The target was thioredoxin from Oceanotoga: MNLKYFISENCGVCHAMEPKIKKIAEELKINFEVFEISKNKEISGQLLIFTVPVLILFNDNLEIKRWVRNFSMIELKKYLIDYKSYFI

The starting design was a 92-residue minibinder: GADYTVRIIRPKKDGKEFTIEVYEDASGRVALWPTGDDDDFAVFYDGDTPVYLPNVDLDTAVENTIRAVRAAFGDDVEITVTSEPRRRRLRQ

Predicted complex (target, then binder):
């Protein structure tokens, strides 16, 4: 399982949410990667990133779910916990 | 095959529009070309370079594009999909 988080340098919401998402990922032992879209145009375009922030959950290179712009940390954490319990 | 244009019209007073062309290029690669003057899109796309989408057919790429736009902007955007035949080559 891994999380890919897409941002831009000028996005205040992106930067404010990043440490909160990182904390959740660390608590749940999920790999977490951050991508600046202007420096990662190929992957960002291939994943159809049309706004920021976007967080995508992958399992075995398959996109499971994405969260876009302003999303709840409580709902995010609940989804990730439920998803992990489904496999274990 | 057919070329597709996904047009996204935001419900703003300024009437700004962003266009995503999804097409199959001459070598058979599926490509995505976002263009437009909507500042929210222009922040992270320069509009001059296509993005090649590996391992996907054209119809699936269009469906995925529409889904991603809806995920990004919800019901606040109008999405129009048009399909146009690829330009015919002139035979001399």

All structures and binding outcomes described here were predicted by computation, and none was measured.

The first design combined F44→L and T65→W and scored far below the starting sequence, which served as the template. The binder's loop residue F44 had rested against target I37, I49, F50 and T51, and T65, in its first helix, against target F50. The variant could not be docked reliably, so its contacts were unknown. Leucine may have covered too little surface, or tryptophan may have crowded the target's ring.

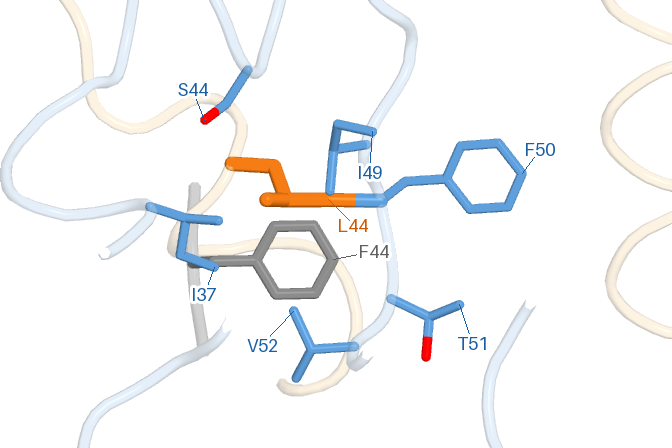
F44→L beside target I37, I49, F50 and T51, with the old side chain in gray, the new one in orange and target residues in blue. Each close-up shows one of several predicted models, with close polar atoms joined by dashes; the description keeps to bonds found in a majority of the models.

With L32→R, F41→W and L53→F, predicted binding was greatly reduced, and the model found no dependable placement. In the template, strand residue L32 met target L48, while loop residues F41 and L53 met target F50 and Q46, respectively. The replacements put a charge at a nonpolar contact and enlarged two side chains, and any of these could have been responsible.

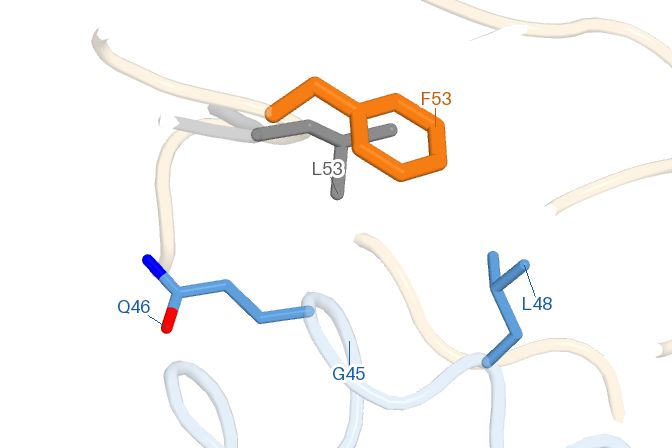
L53→F near target G45, Q46 and L48.

A design carrying I20→V, D40→E and L53→H came out behind in the prediction, also with an uncertain binding mode. I20, on the binder's second strand, had lain against target F50, which loop residue D40 only grazed. Valine may have fallen short of that ring, or the more polar histidine may have been a poor substitute for leucine beside target Q46.

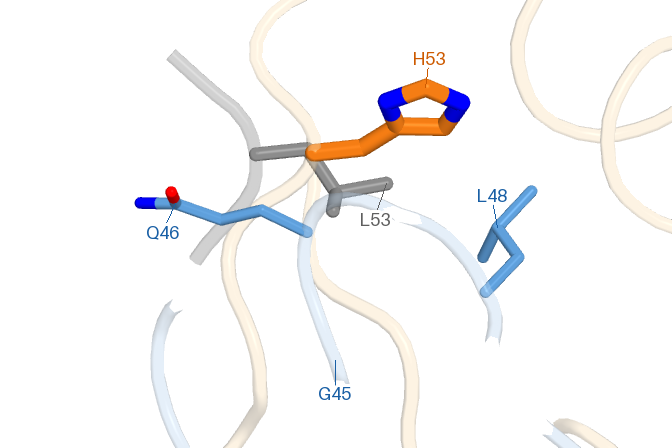
L53→H near target G45, Q46 and L48.

Together, Y45→H, D46→E and A72→K were predicted to impair binding severely. In the template's loop, Y45 touched target G45 and F50 and hydrogen-bonded to the backbone of target I49, while D46 formed a salt bridge with target K41. Helix residue A72 sat against target T51. Glutamate preserved the negative charge, but histidine shortened the reach of the ring and lysine was far longer than alanine. No reliable complex emerged to distinguish these effects.

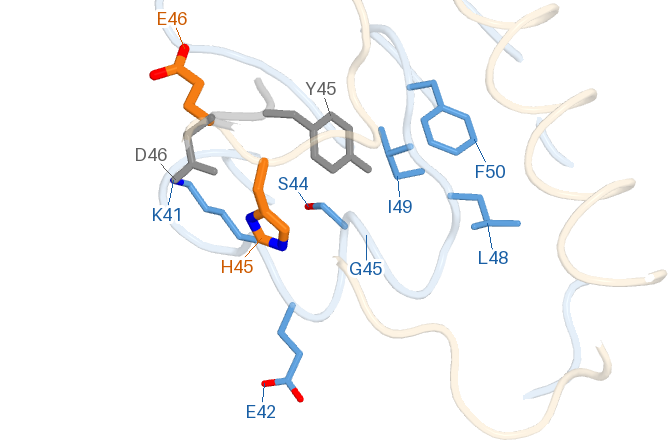
Y45→H and D46→E, overlaid on the template's pose, near target K41, G45, I49 and F50.

The combination of I20→T, F44→Q and F73→L fell far below the template and gave no trustworthy orientation. Binder I20 had contacted target F50, F44 the patch around it, and helix residue F73 target T51. Each replacement made its side chain smaller or more polar, so the cumulative loss of nonpolar surface was a plausible cause.

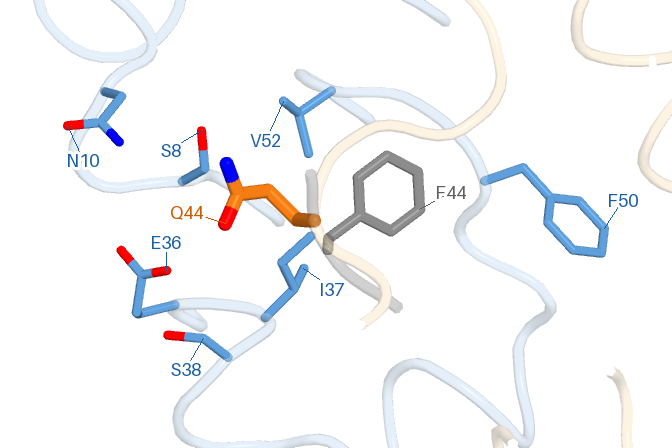
F44→Q with target residues including I37, F50 and V52.

Introducing L53→W, T65→D and A68→S sharply reduced predicted binding and left the position of the binder unresolved. On the binder helix, T65 had faced target F50, and A68 both L48 and F50. Aspartate and serine made this face more polar, and burying a carboxylate against an aromatic ring is generally costly. The bulky tryptophan beside target Q46 could also have contributed.

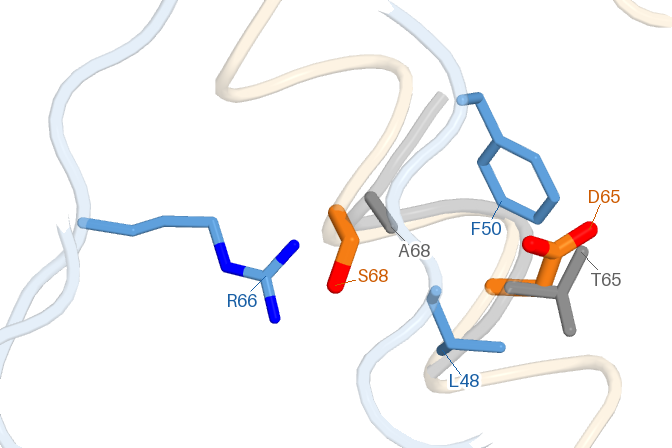
A68→S and T65→D, overlaid on the template's pose, near target L48, F50 and R66.

After Y45→S and N64→L, predicted binding was essentially unchanged, and the template was retained. Serine kept none of the tyrosine's contacts with target G45, I49 and F50, while helix position 64 only brushed target L48 with either side chain. Binder F18 and F73 gained contact with target F50, whereas F41 lost it and F44 left target I37. This redistribution may have compensated for the missing tyrosine.

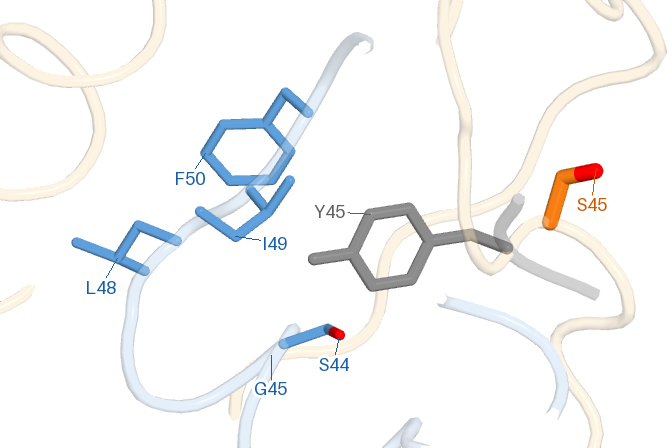
Y45→S near target S44, G45, L48, I49 and F50.

The single replacement A68→R scored about level with the template and was not adopted. Arginine preserved the alanine's contacts with target L48 and F50, reached target R66 and formed a salt bridge with target E63. It also brought its positive charge close to that of R66, and this repulsion may have cancelled the benefit.

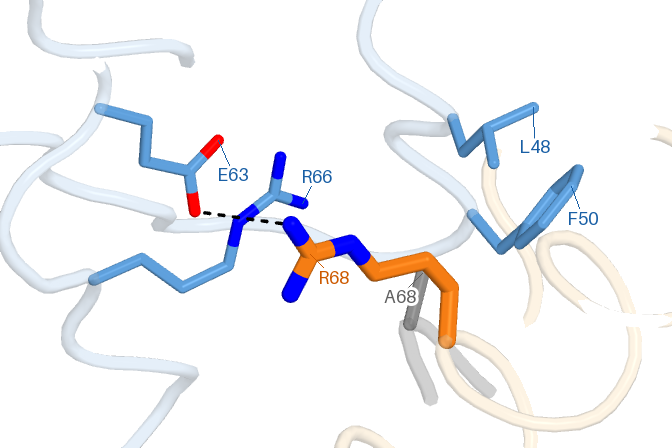
A68→R among target L48, F50, E63 and R66.

A71→S made no appreciable difference to predicted binding and was likewise set aside. This helix alanine had only skimmed target R66 and V68, and serine made no persistent contact. Binder Y45 also lost its contact with target F50. The result suggested that the alanine had contributed little at the rim of the site.

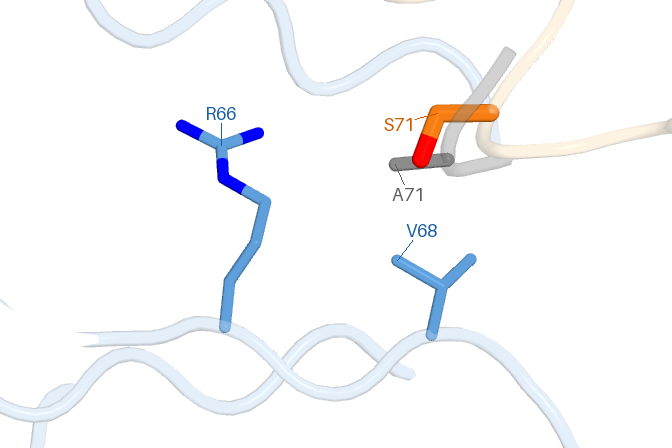
A71→S near target R66 and V68.

The pair I20→R and V43→Y came out far behind in the prediction, without a well-defined complex. Binder I20 had leaned on target F50, whereas loop residue V43 had no stable contact. A long, charged side chain probably suited the nonpolar site poorly, although the tyrosine might also have disturbed the loop.

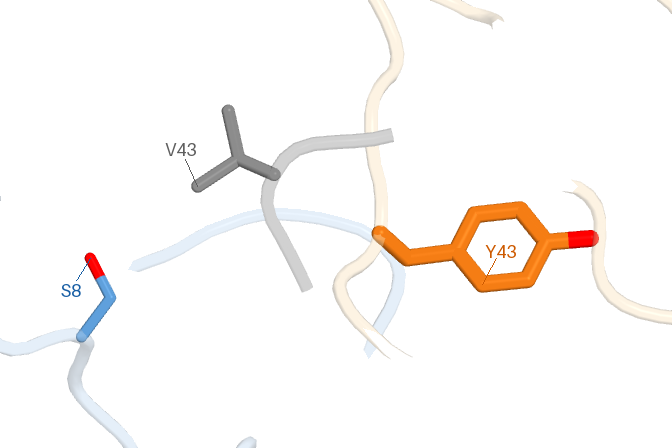
V43→Y, overlaid on the template's pose, near target S8.

V43→P alone scored above the starting sequence and became the new template. Neither valine nor proline touched the target consistently, so direct contacts did not explain the gain. Proline restricts the backbone and may have favored a loop shape that presented the neighboring binder residues F44 and Y45 to the target.

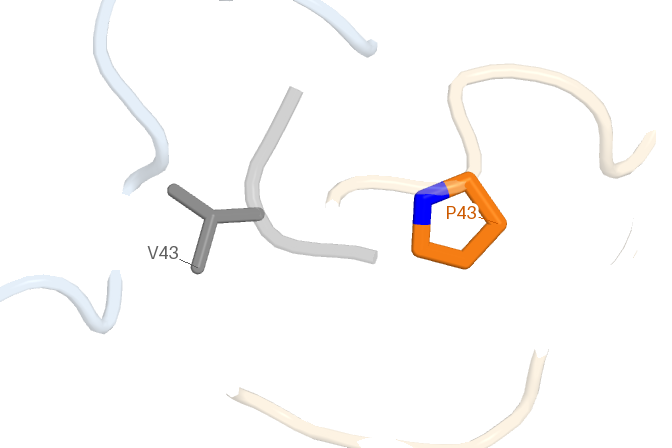
V43→P, with the earlier binder overlaid on the new pose and no target residue near enough to be drawn.

On this template, V51→L was predicted to impair binding strongly. The loop valine had fitted against target G45 and Q46, but leucine kept only the G45 contact. A backbone hydrogen bond between binder A42 and target F50 also disappeared. Since both side chains are nonpolar, shape was the likely issue, with the compact, β-branched valine fitting closer to the target helix.

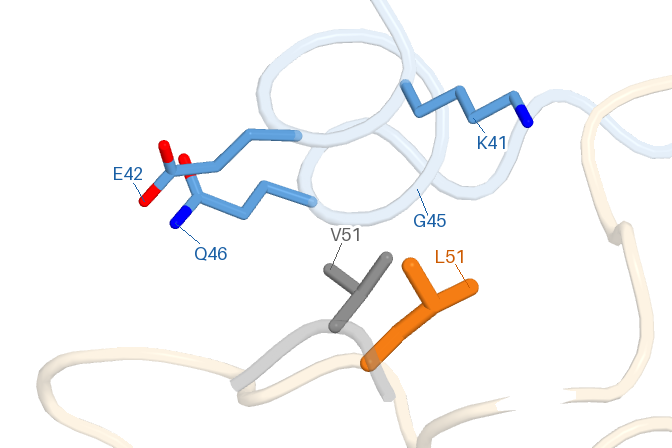
V51→L beside target K41, E42, G45 and Q46.

With A68→R and A71→E added to the template, predicted binding was greatly improved, and both replacements were carried forward. Binder R68 again contacted target L48, F50 and R66 and paired with target E63. Binder E71 lightly touched target R66 and V68, where alanine had grazed only V68. Binder Y45 gained contact with target S44 and hydrogen bonds to the backbone of target S44 and G45. The bond between binder A42 and target F50 was lost here too, so it appeared dispensable.

The glutamate may have eased the repulsion between binder R68 and target R66. However, the earlier, neutral test of A68→R had lacked P43 as well as E71, so the gain could not be assigned to the glutamate alone.

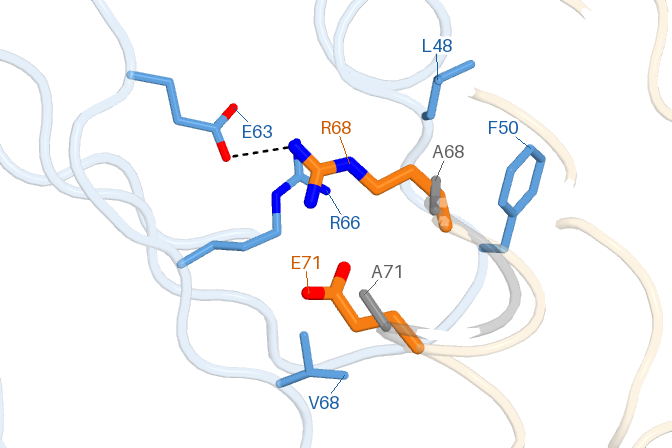
A68→R and A71→E near target L48, F50, E63, R66 and V68.

P54→L scored below the updated template. The loop proline had nestled against target Q46, whereas leucine instead made a hydrogen bond to it through its backbone. Binder V51 lost contact with target Q46, and binder A72 and F73 with target F50. The backbone of binder D40 gained a hydrogen bond to target T51, but binder R10 approached the like-charged target R69. These scattered changes suggested that the proline had helped hold the binder in register.

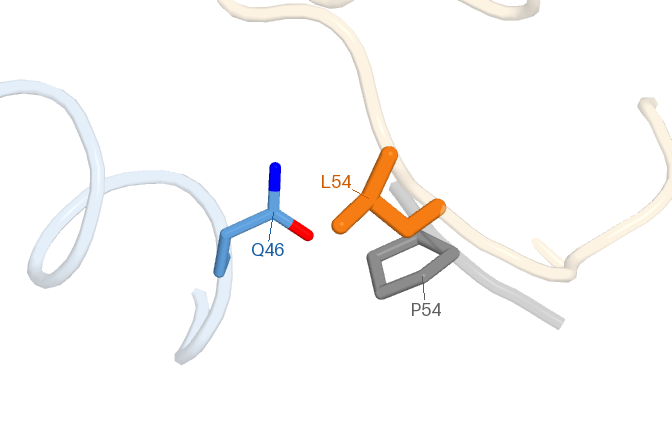
P54→L beside target Q46.

The loop replacements D46→R, Y52→F and L53→S together caused a large drop in predicted binding. Arginine gave up the aspartate's salt bridge and barely reached target K41, whose charge it now shared. The backbone hydrogen bond from binder position 52 to target Q46 gave way to glancing contacts with target E42 and Q46, and serine lost the leucine's hold on Q46. Binder Y45 also lost its hydrogen bond to target G45. The loop appeared to have loosened along the target helix, though no single replacement could be blamed.

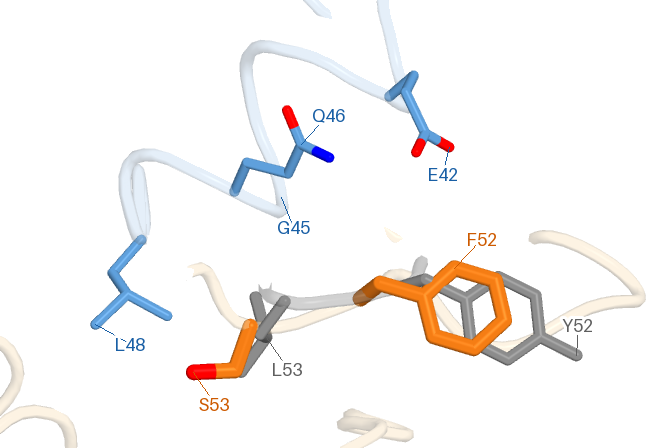
L53→S and Y52→F near target E42, G45, Q46 and L48.

A design with P34→A, F44→D and S83→A came out ahead in the prediction, and all three were kept. Strand positions 34 and 83 had no lasting target contact before or after. Binder F44 had been touching target I37, T51 and V52, whereas D44 hydrogen-bonded through its backbone to target K41, whose charge may also have favored an acid nearby. Binder P43 now met target I37 and F50, and Y45 reached I37, although its hydrogen bond to target G45 was lost. These neighbors seemed to take over the nonpolar role of F44, but the replacements' individual effects were not separated.

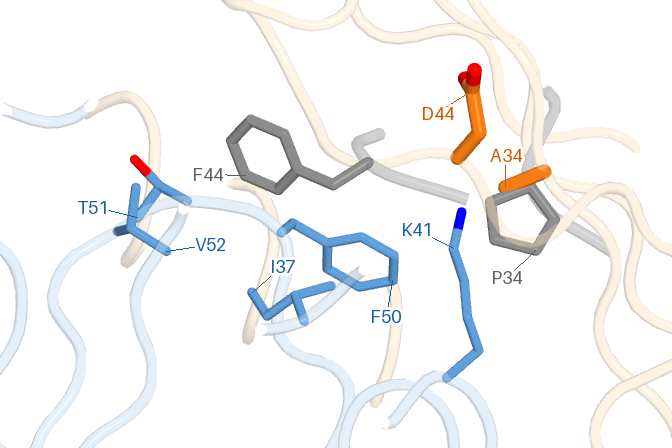
F44→D and P34→A, with target I37, K41, F50, T51 and V52.

This design was the best overall, with a confidently predicted interface that scored far above the start. It carried P34→A, V43→P, F44→D, A68→R, A71→E and S83→A: GADYTVRIIRPKKDGKEFTIEVYEDASGRVALWATGDDDDFAPDYDGDTPVYLPNVDLDTAVENTIRRVREAFGDDVEITVTAEPRRRRLRQ

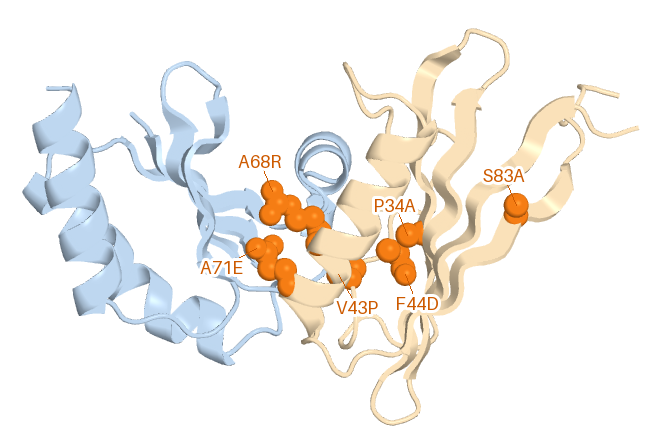
The final complex, with the target in pale blue, the binder in pale orange and side chains that differ from the start as orange spheres.

Overall, the predictions favored a largely nonpolar enclosure for the target's loop residue F50, supplied by binder F18, I20, P43, Y45, T65, V69, A72, F73 and the stalk of R68. Along the target's helical surface, they favored compact V51 and rigid P54 on the binder, with L53 and the backbone of Y52 also engaging target Q46. Proline was preferred at binder position 43, and with it present, position 44 did not need to be aromatic. Binder Y45 linked target I37, K41, S44, G45, I49 and F50, although an early design had tolerated its loss. Charged side chains were favored at the rim, with D44 near target K41, and R68 paired with target E63 and accompanied by E71.

The clearest changes to avoid were leucine at binder positions 51 and 54, each of which reduced predicted binding on its own. The predictions also disfavored charged residues at binder positions 20, 32, 65 and 72, tryptophan at 41 and 65, arginine at 46 and every replacement tried at 53, but that evidence came only from designs with several simultaneous changes.